# A helical minibinder against a DUF1398 protein

The target is a DUF1398 family protein from a Deltaproteobacteria bacterium, possibly a single domain of it. The binding site spans its N-terminal helix, neighbouring strands and nearby loops.

Target sequence: MSPEVYAAIHDCAVESSLGKLHFGEVLRRLSAAGVESYHADYRDGHTRYYLPNGDTTAVLLGHEHPPIAEALDADALQEAIRGSQRGDVRYPEFIVRSCAAGCVGYVVWIAGRHVTYFGRRGEQHVERFPASL

Starting binder, 92 residues: SEEERERLKKRAYELDQKISAKLLKLSNALKAGDGSMSKEEIKELLKEVKKNMKELEEVLDKMPPEEAEKFRVVFEFYKKKYKKLKEKFKKQ

All structures and effects described here are computational predictions, evaluated at the interface rather than measured. Each round makes swaps in the best binder so far, the incumbent, and is compared with it. Because swaps come in groups, explanations are inferences.

## Helices 1 and 3 of the binder

Round 1 pairs L24F in helix 1 with F71Y in helix 3, and is predicted to be strongly deleterious. Leu24 rests against target His46 and Phe71 against target His10, but the variant has no reliable placement. Both swaps add bulk, which these spots may not accommodate.

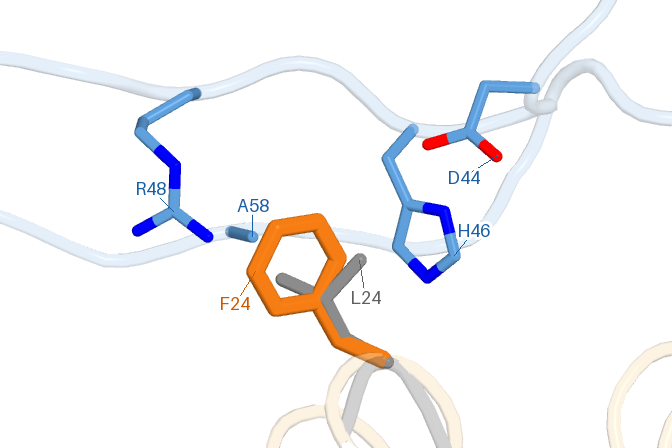
L24F, overlaid on the incumbent's pose near target His46 and Arg48, with the old side chain gray, the new one orange and target residues blue. Dashes in these pictures mark polar contacts in a single prediction; a bond that most other predictions lack is treated as absent in the text.

Round 2 combines S27K in helix 1 with K70H and F77L in helix 3, for a deleterious predicted effect. Lys27 gains a salt bridge to target Asp44, but His70 gives up the one Lys70 makes to target Asp11. Leu77 still meets target Leu61, with a smaller side chain that may cover it less well.

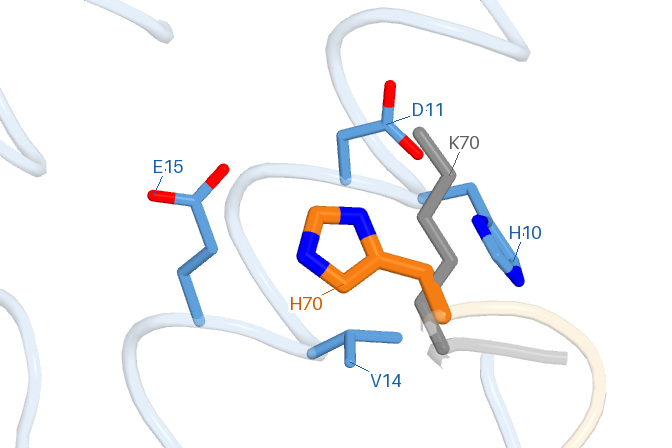
K70H beside target Asp11, Val14 and Glu15.

In round 3, D16I (helix 1) and Y78M (helix 3) are predicted to be deleterious. Asp16 hydrogen-bonds to target Tyr6 and His10, whereas isoleucine only leans on His10. Met78 keeps the tyrosine's contact with target Leu60, making the lost bonds a plausible cost.

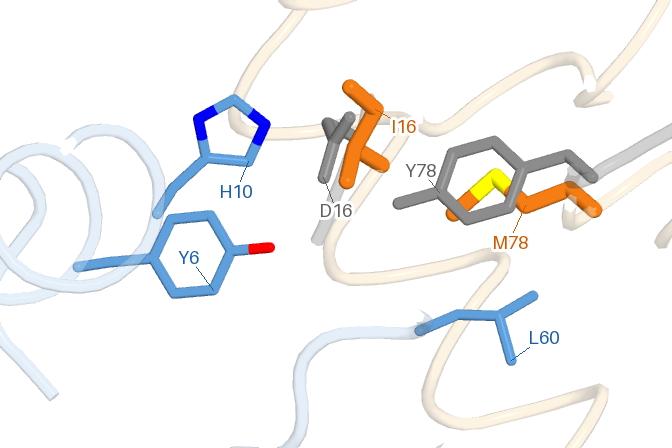
D16I and Y78M with target Tyr6, His10 and Leu60.

The prediction for round 4, with S27P, F71Y and F77V, is strongly deleterious. Tyr71 still touches target His10 and Val77 meets target Leu60, Leu61 and His63, but binder Tyr13 loses its hold on target His10 and Asp11. Proline may distort helix 1, though F71Y is also suspect after round 1.

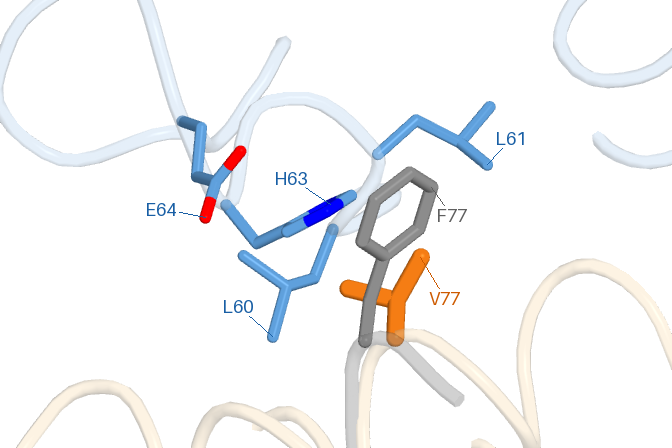
F77V near target Leu60, Leu61 and His63.

## Along the target's N-terminal helix

Round 5 tries Y13A and F77L, which are predicted to be deleterious. Tyr13, in helix 1, spreads over target Tyr6, Ala7, His10 and Asp11, and hydrogen-bonds to the aspartate. Alanine reaches only target Pro3. Leu77's added contact with target Leu60 apparently cannot make up for this.

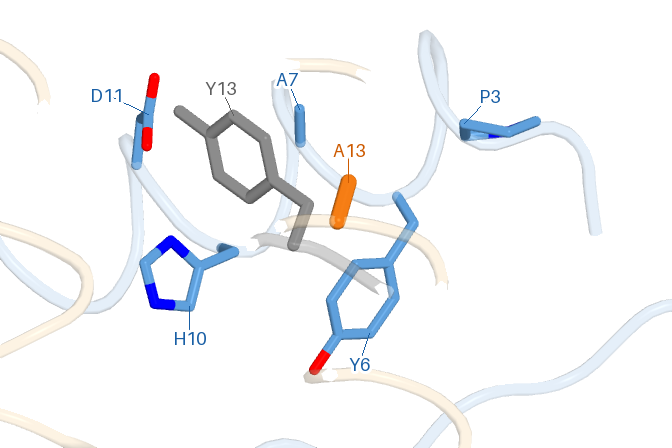
Y13A facing target Pro3, Tyr6, Ala7, His10 and Asp11.

L24P and K70A, in round 6, are predicted to be strongly deleterious. The model finds no dependable pose. Proline lacks the backbone NH a helix needs, and alanine cannot reproduce Lys70's contacts with target Asp11 and Val14.

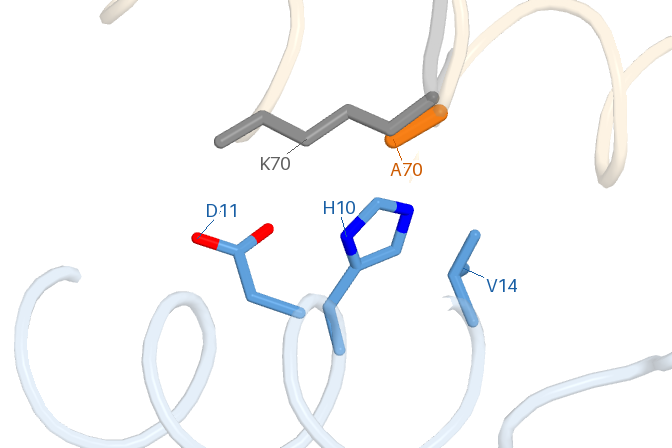
K70A near target His10, Asp11 and Val14.

## The target's strands and flanking residues

Round 7 brings A21E in helix 1 together with F71L, and is predicted to be beneficial. Where alanine makes no lasting contact, Glu21 forms a salt bridge with target Arg48 and a hydrogen bond to the backbone of target Ala58. Leu71 stays against target His10. The new polar contacts or leucine's fit may outweigh two losses: binder Lys70's salt bridge and binder Asp16's bond to His10. This variant becomes the incumbent.

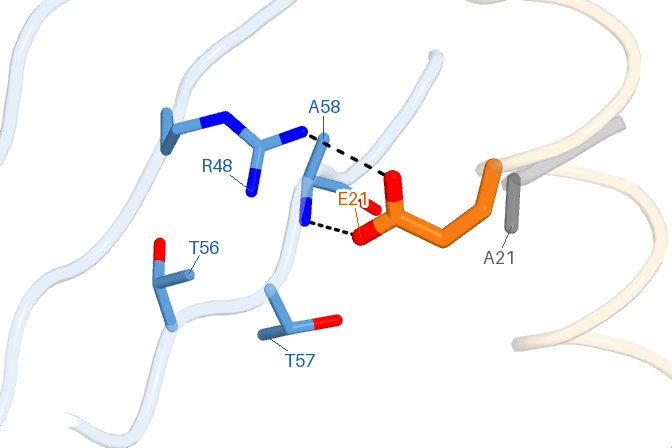
A21E with target Arg48, Thr57 and Ala58.

For round 8, L23F (helix 1) and K81V (helix 3) give a deleterious prediction. Phe23 presses on target Leu60, which leucine only grazes, and Val81 touches it as lysine does. These contacts do not explain the decline.

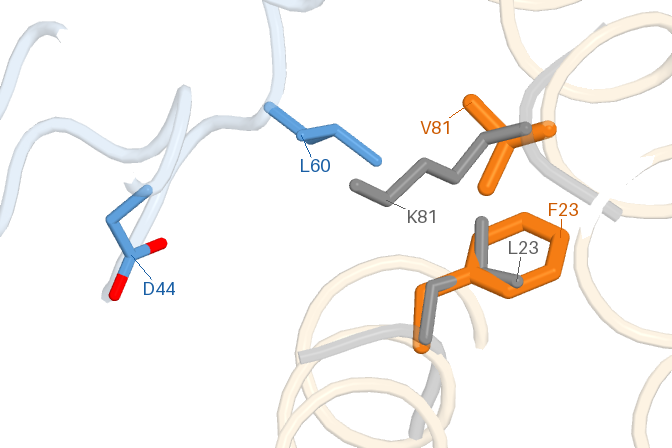
K81V and L23F near target Asp44 and Leu60.

Round 9, L24T with Y78D, is predicted to be deleterious. Thr24 trades packing against target His46 for a hydrogen bond, while Asp78 nearly loses target Leu60. New polar contacts appear elsewhere, but a short, charged side chain is probably poor cover for that leucine.

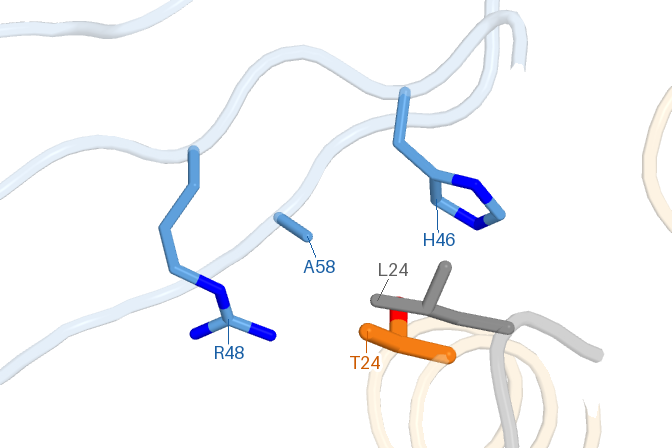
L24T beside target His46, Arg48 and Ala58.

Q17M and L23W, both in helix 1, are predicted to be neutral in round 10. Met17 drops glutamine's hydrogen bond to target Thr57 but adds packing on target Met1, and Trp23 settles on target Leu60. Binder Glu21 loses both its polar contacts, so gains and losses may cancel. The incumbent stays.

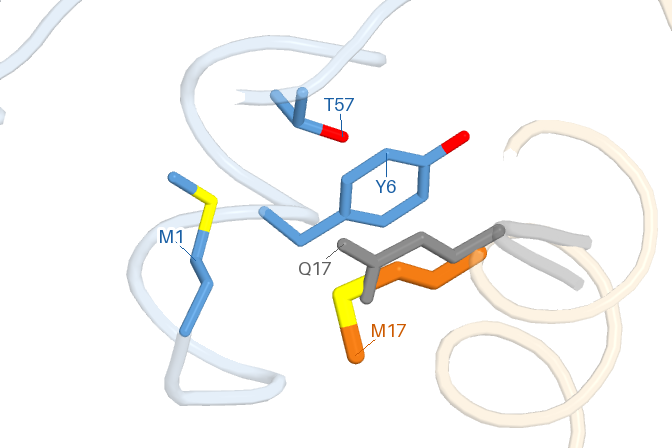
Q17M among target Met1, Tyr6 and Thr57.

Round 11 introduces L24K, V73K and K81R, a set predicted to be strongly deleterious. No convincing complex emerges. Two lysines replace hydrophobic residues that pack on target His46 and, from helix 3, target Val14; partly burying their charges could be costly. Arg81's effect beside target Leu60 cannot be separated out.

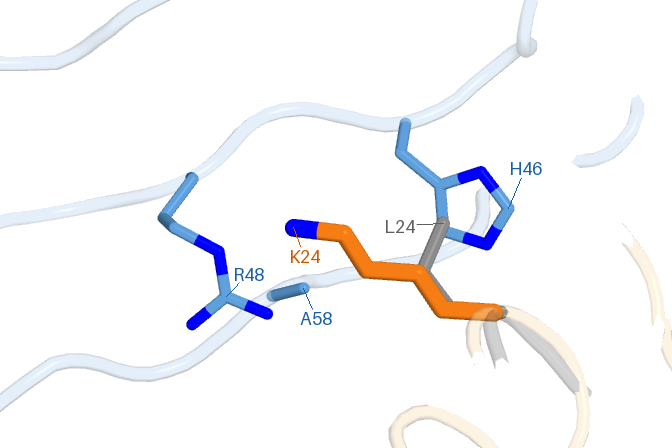
L24K, overlaid on the incumbent's pose near target His46, Arg48 and Ala58.

## Where helix 1 meets the target's helix and strands

In round 12, the predicted effect of Y13I with F77G is strongly deleterious. The binder's position becomes uncertain. Isoleucine lacks the ring and hydroxyl that Tyr13 offers the target helix, while glycine removes the side chain lying on target Leu61 and Gly62 and may loosen helix 3.

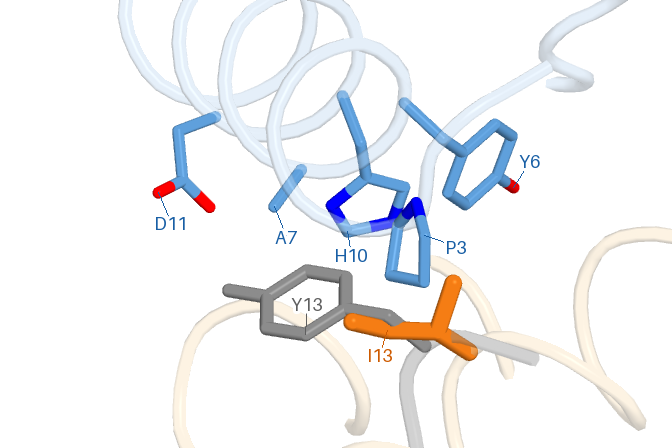
Y13I near target Tyr6, Ala7, His10 and Asp11.

Round 13 shortens three helix 1 side chains with K10A, D16S and E21A, and is predicted to be neutral. Ala10 only brushes target Pro3, Ser16 loses the bond to target Tyr6, and Ala21 gives up target Arg48 and Ala58. The contacts do not explain this tolerance, which cautions against crediting round 7 to Glu21 alone. The incumbent is retained.

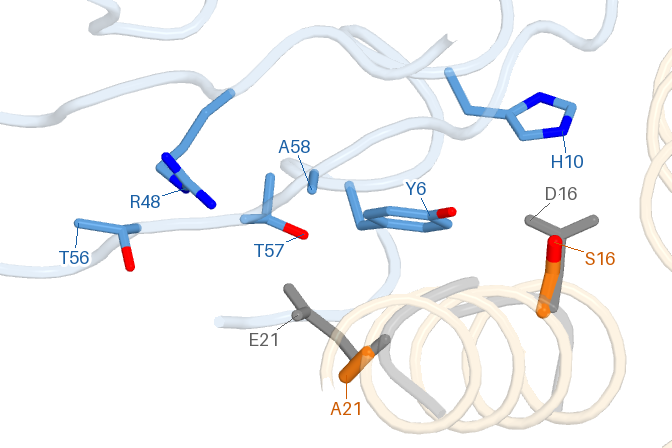
D16S and E21A with target Tyr6, His10, Arg48 and Ala58.

Q17R and L24V make up round 14 and are predicted to be beneficial. Arg17 keeps glutamine's contacts with target Tyr6 and Thr57, adds packing on target Met1 and Thr57, and hydrogen-bonds to the backbone of target Thr56. Its long stem and polar tip seem suited to this mixed surface. Val24 retains target His46 and also touches Leu60. Both swaps enter the incumbent.

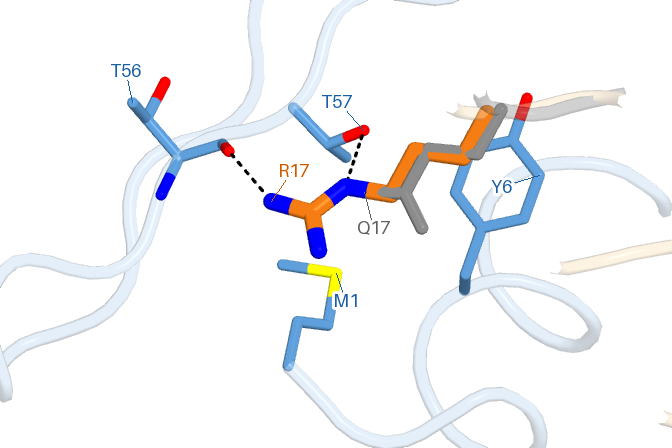
Q17R among target Met1, Tyr6, Thr56 and Thr57.

## Around the target's His10 and Gly62

Round 15 joins S20Q in helix 1 to F77W, with a strongly deleterious predicted result. Ser20 hydrogen-bonds to the backbone of target Ala58; the longer glutamine bonds to that of Leu60 instead, and binder Arg17 stops packing on target Thr57. Trp77, like phenylalanine, lies on target Gly62. Glutamine may be too large for this gap.

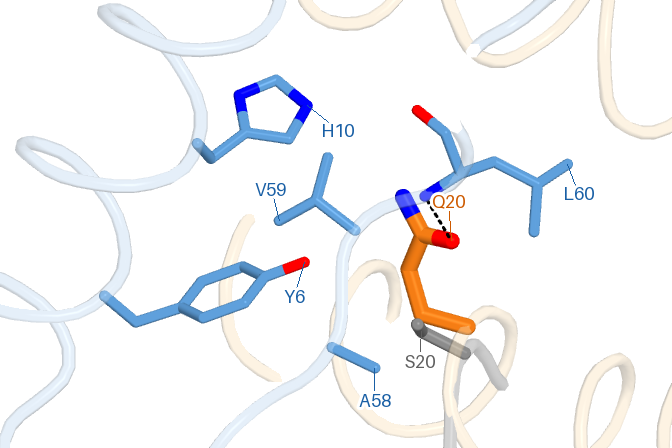
S20Q beside target Ala58, Val59 and Leu60.

In round 16, G35K (in a loop), V74S (helix 3) and F77W are predicted to be beneficial. Ser74 adds a hydrogen bond to target His10 while keeping valine's packing there. Trp77 now reaches target Val14 and Ser17 as well as Gly62, perhaps because the smaller serine leaves room. Like the glycine before it, Lys35 makes no consistent contact. Given round 15, tryptophan's value probably depends on its neighbours. All three swaps are carried forward.

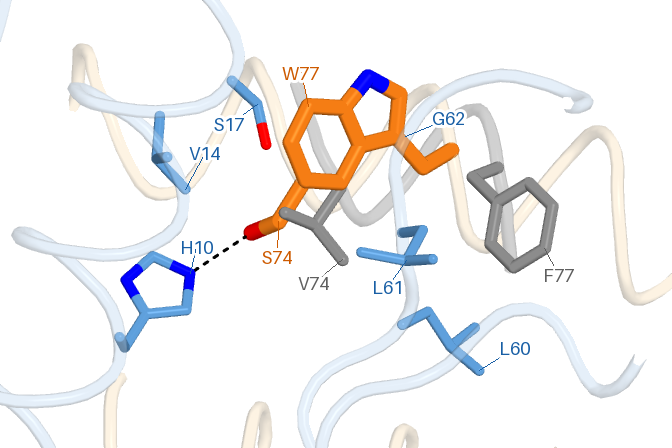
F77W and V74S with target His10, Val14, Ser17 and Gly62.

A neutral effect is predicted for round 17's K10N, E14Q and K70H. In helix 1, Asn10 and Gln14 still touch target Pro3, although Lys10's salt bridge to target Glu4 goes. His70 covers target Asp11, Val14 and Glu15 as lysine does. These peripheral charges appear dispensable, and the incumbent stands.

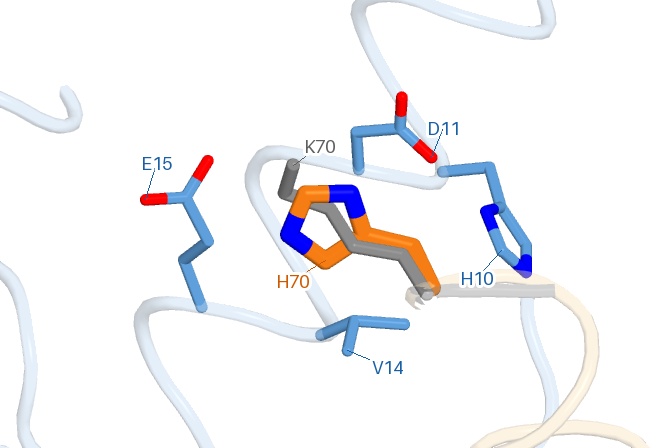
K70H against target Asp11, Val14 and Glu15.

Round 18 tests E21F, K70W and W77M, predicted together to be strongly deleterious. The complex cannot be modelled with confidence. Phe21 cannot form a salt bridge with target Arg48, Trp70 sets a bulky ring beside target Asp11 and Glu15, and Met77 removes a broad aromatic surface. Since alanine is tolerated at 21, bulk is a likelier problem there than lost charge.

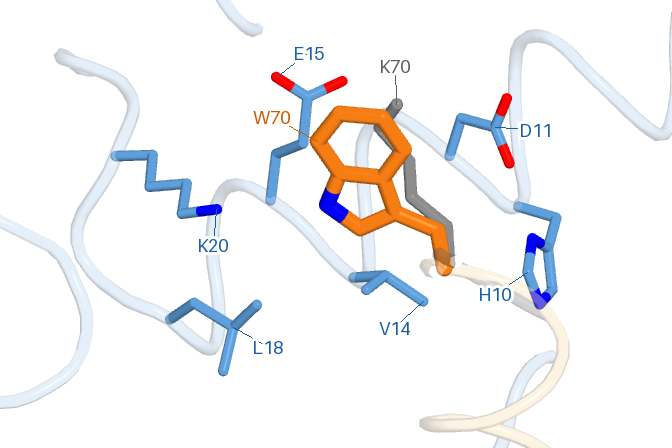
K70W, overlaid on the incumbent's pose near target Asp11, Val14 and Glu15.

## What this target wants

The best design comes from round 16 and is predicted to be far better than the start, with a confidently modelled interface. It carries Q17R, A21E, L24V, G35K, F71L, V74S and F77W.

Final sequence: SEEERERLKKRAYELDRKISEKLVKLSNALKAGDKSMSKEEIKELLKEVKKNMKELEEVLDKMPPEEAEKLRVSFEWYKKKYKKLKEKFKKQ

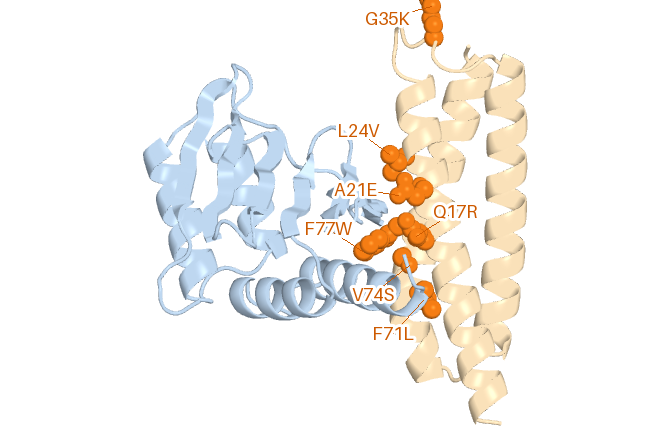
The final complex, with the target pale blue, the binder pale orange and side chains that differ from the start as orange spheres.

On binder helix 1, the predictions favor tyrosine at 13 along the target helix, arginine at 17 reaching target Thr56 and Thr57, a small polar residue at 20 against the strand backbone, and a compact hydrophobe at 24 on target His46. Asp16 and Glu21 supply polar contacts, though smaller residues are tolerated.

On helix 3, they favor Leu71 and Ser74 against target His10, Trp77 alongside that serine, and hydrophobic cover from Val73 and Tyr78 for target Val14 and Leu60. The charges at binder positions 10, 14 and 70 seem to matter less.

The predictions argue against proline in helix 1, tyrosine at 71, bulk or charge at 24, glutamine at 20, aspartate at 78, and shrinking the aromatics at 13 or 77. Each of these warnings rests on combined swaps, so none is established for one residue alone.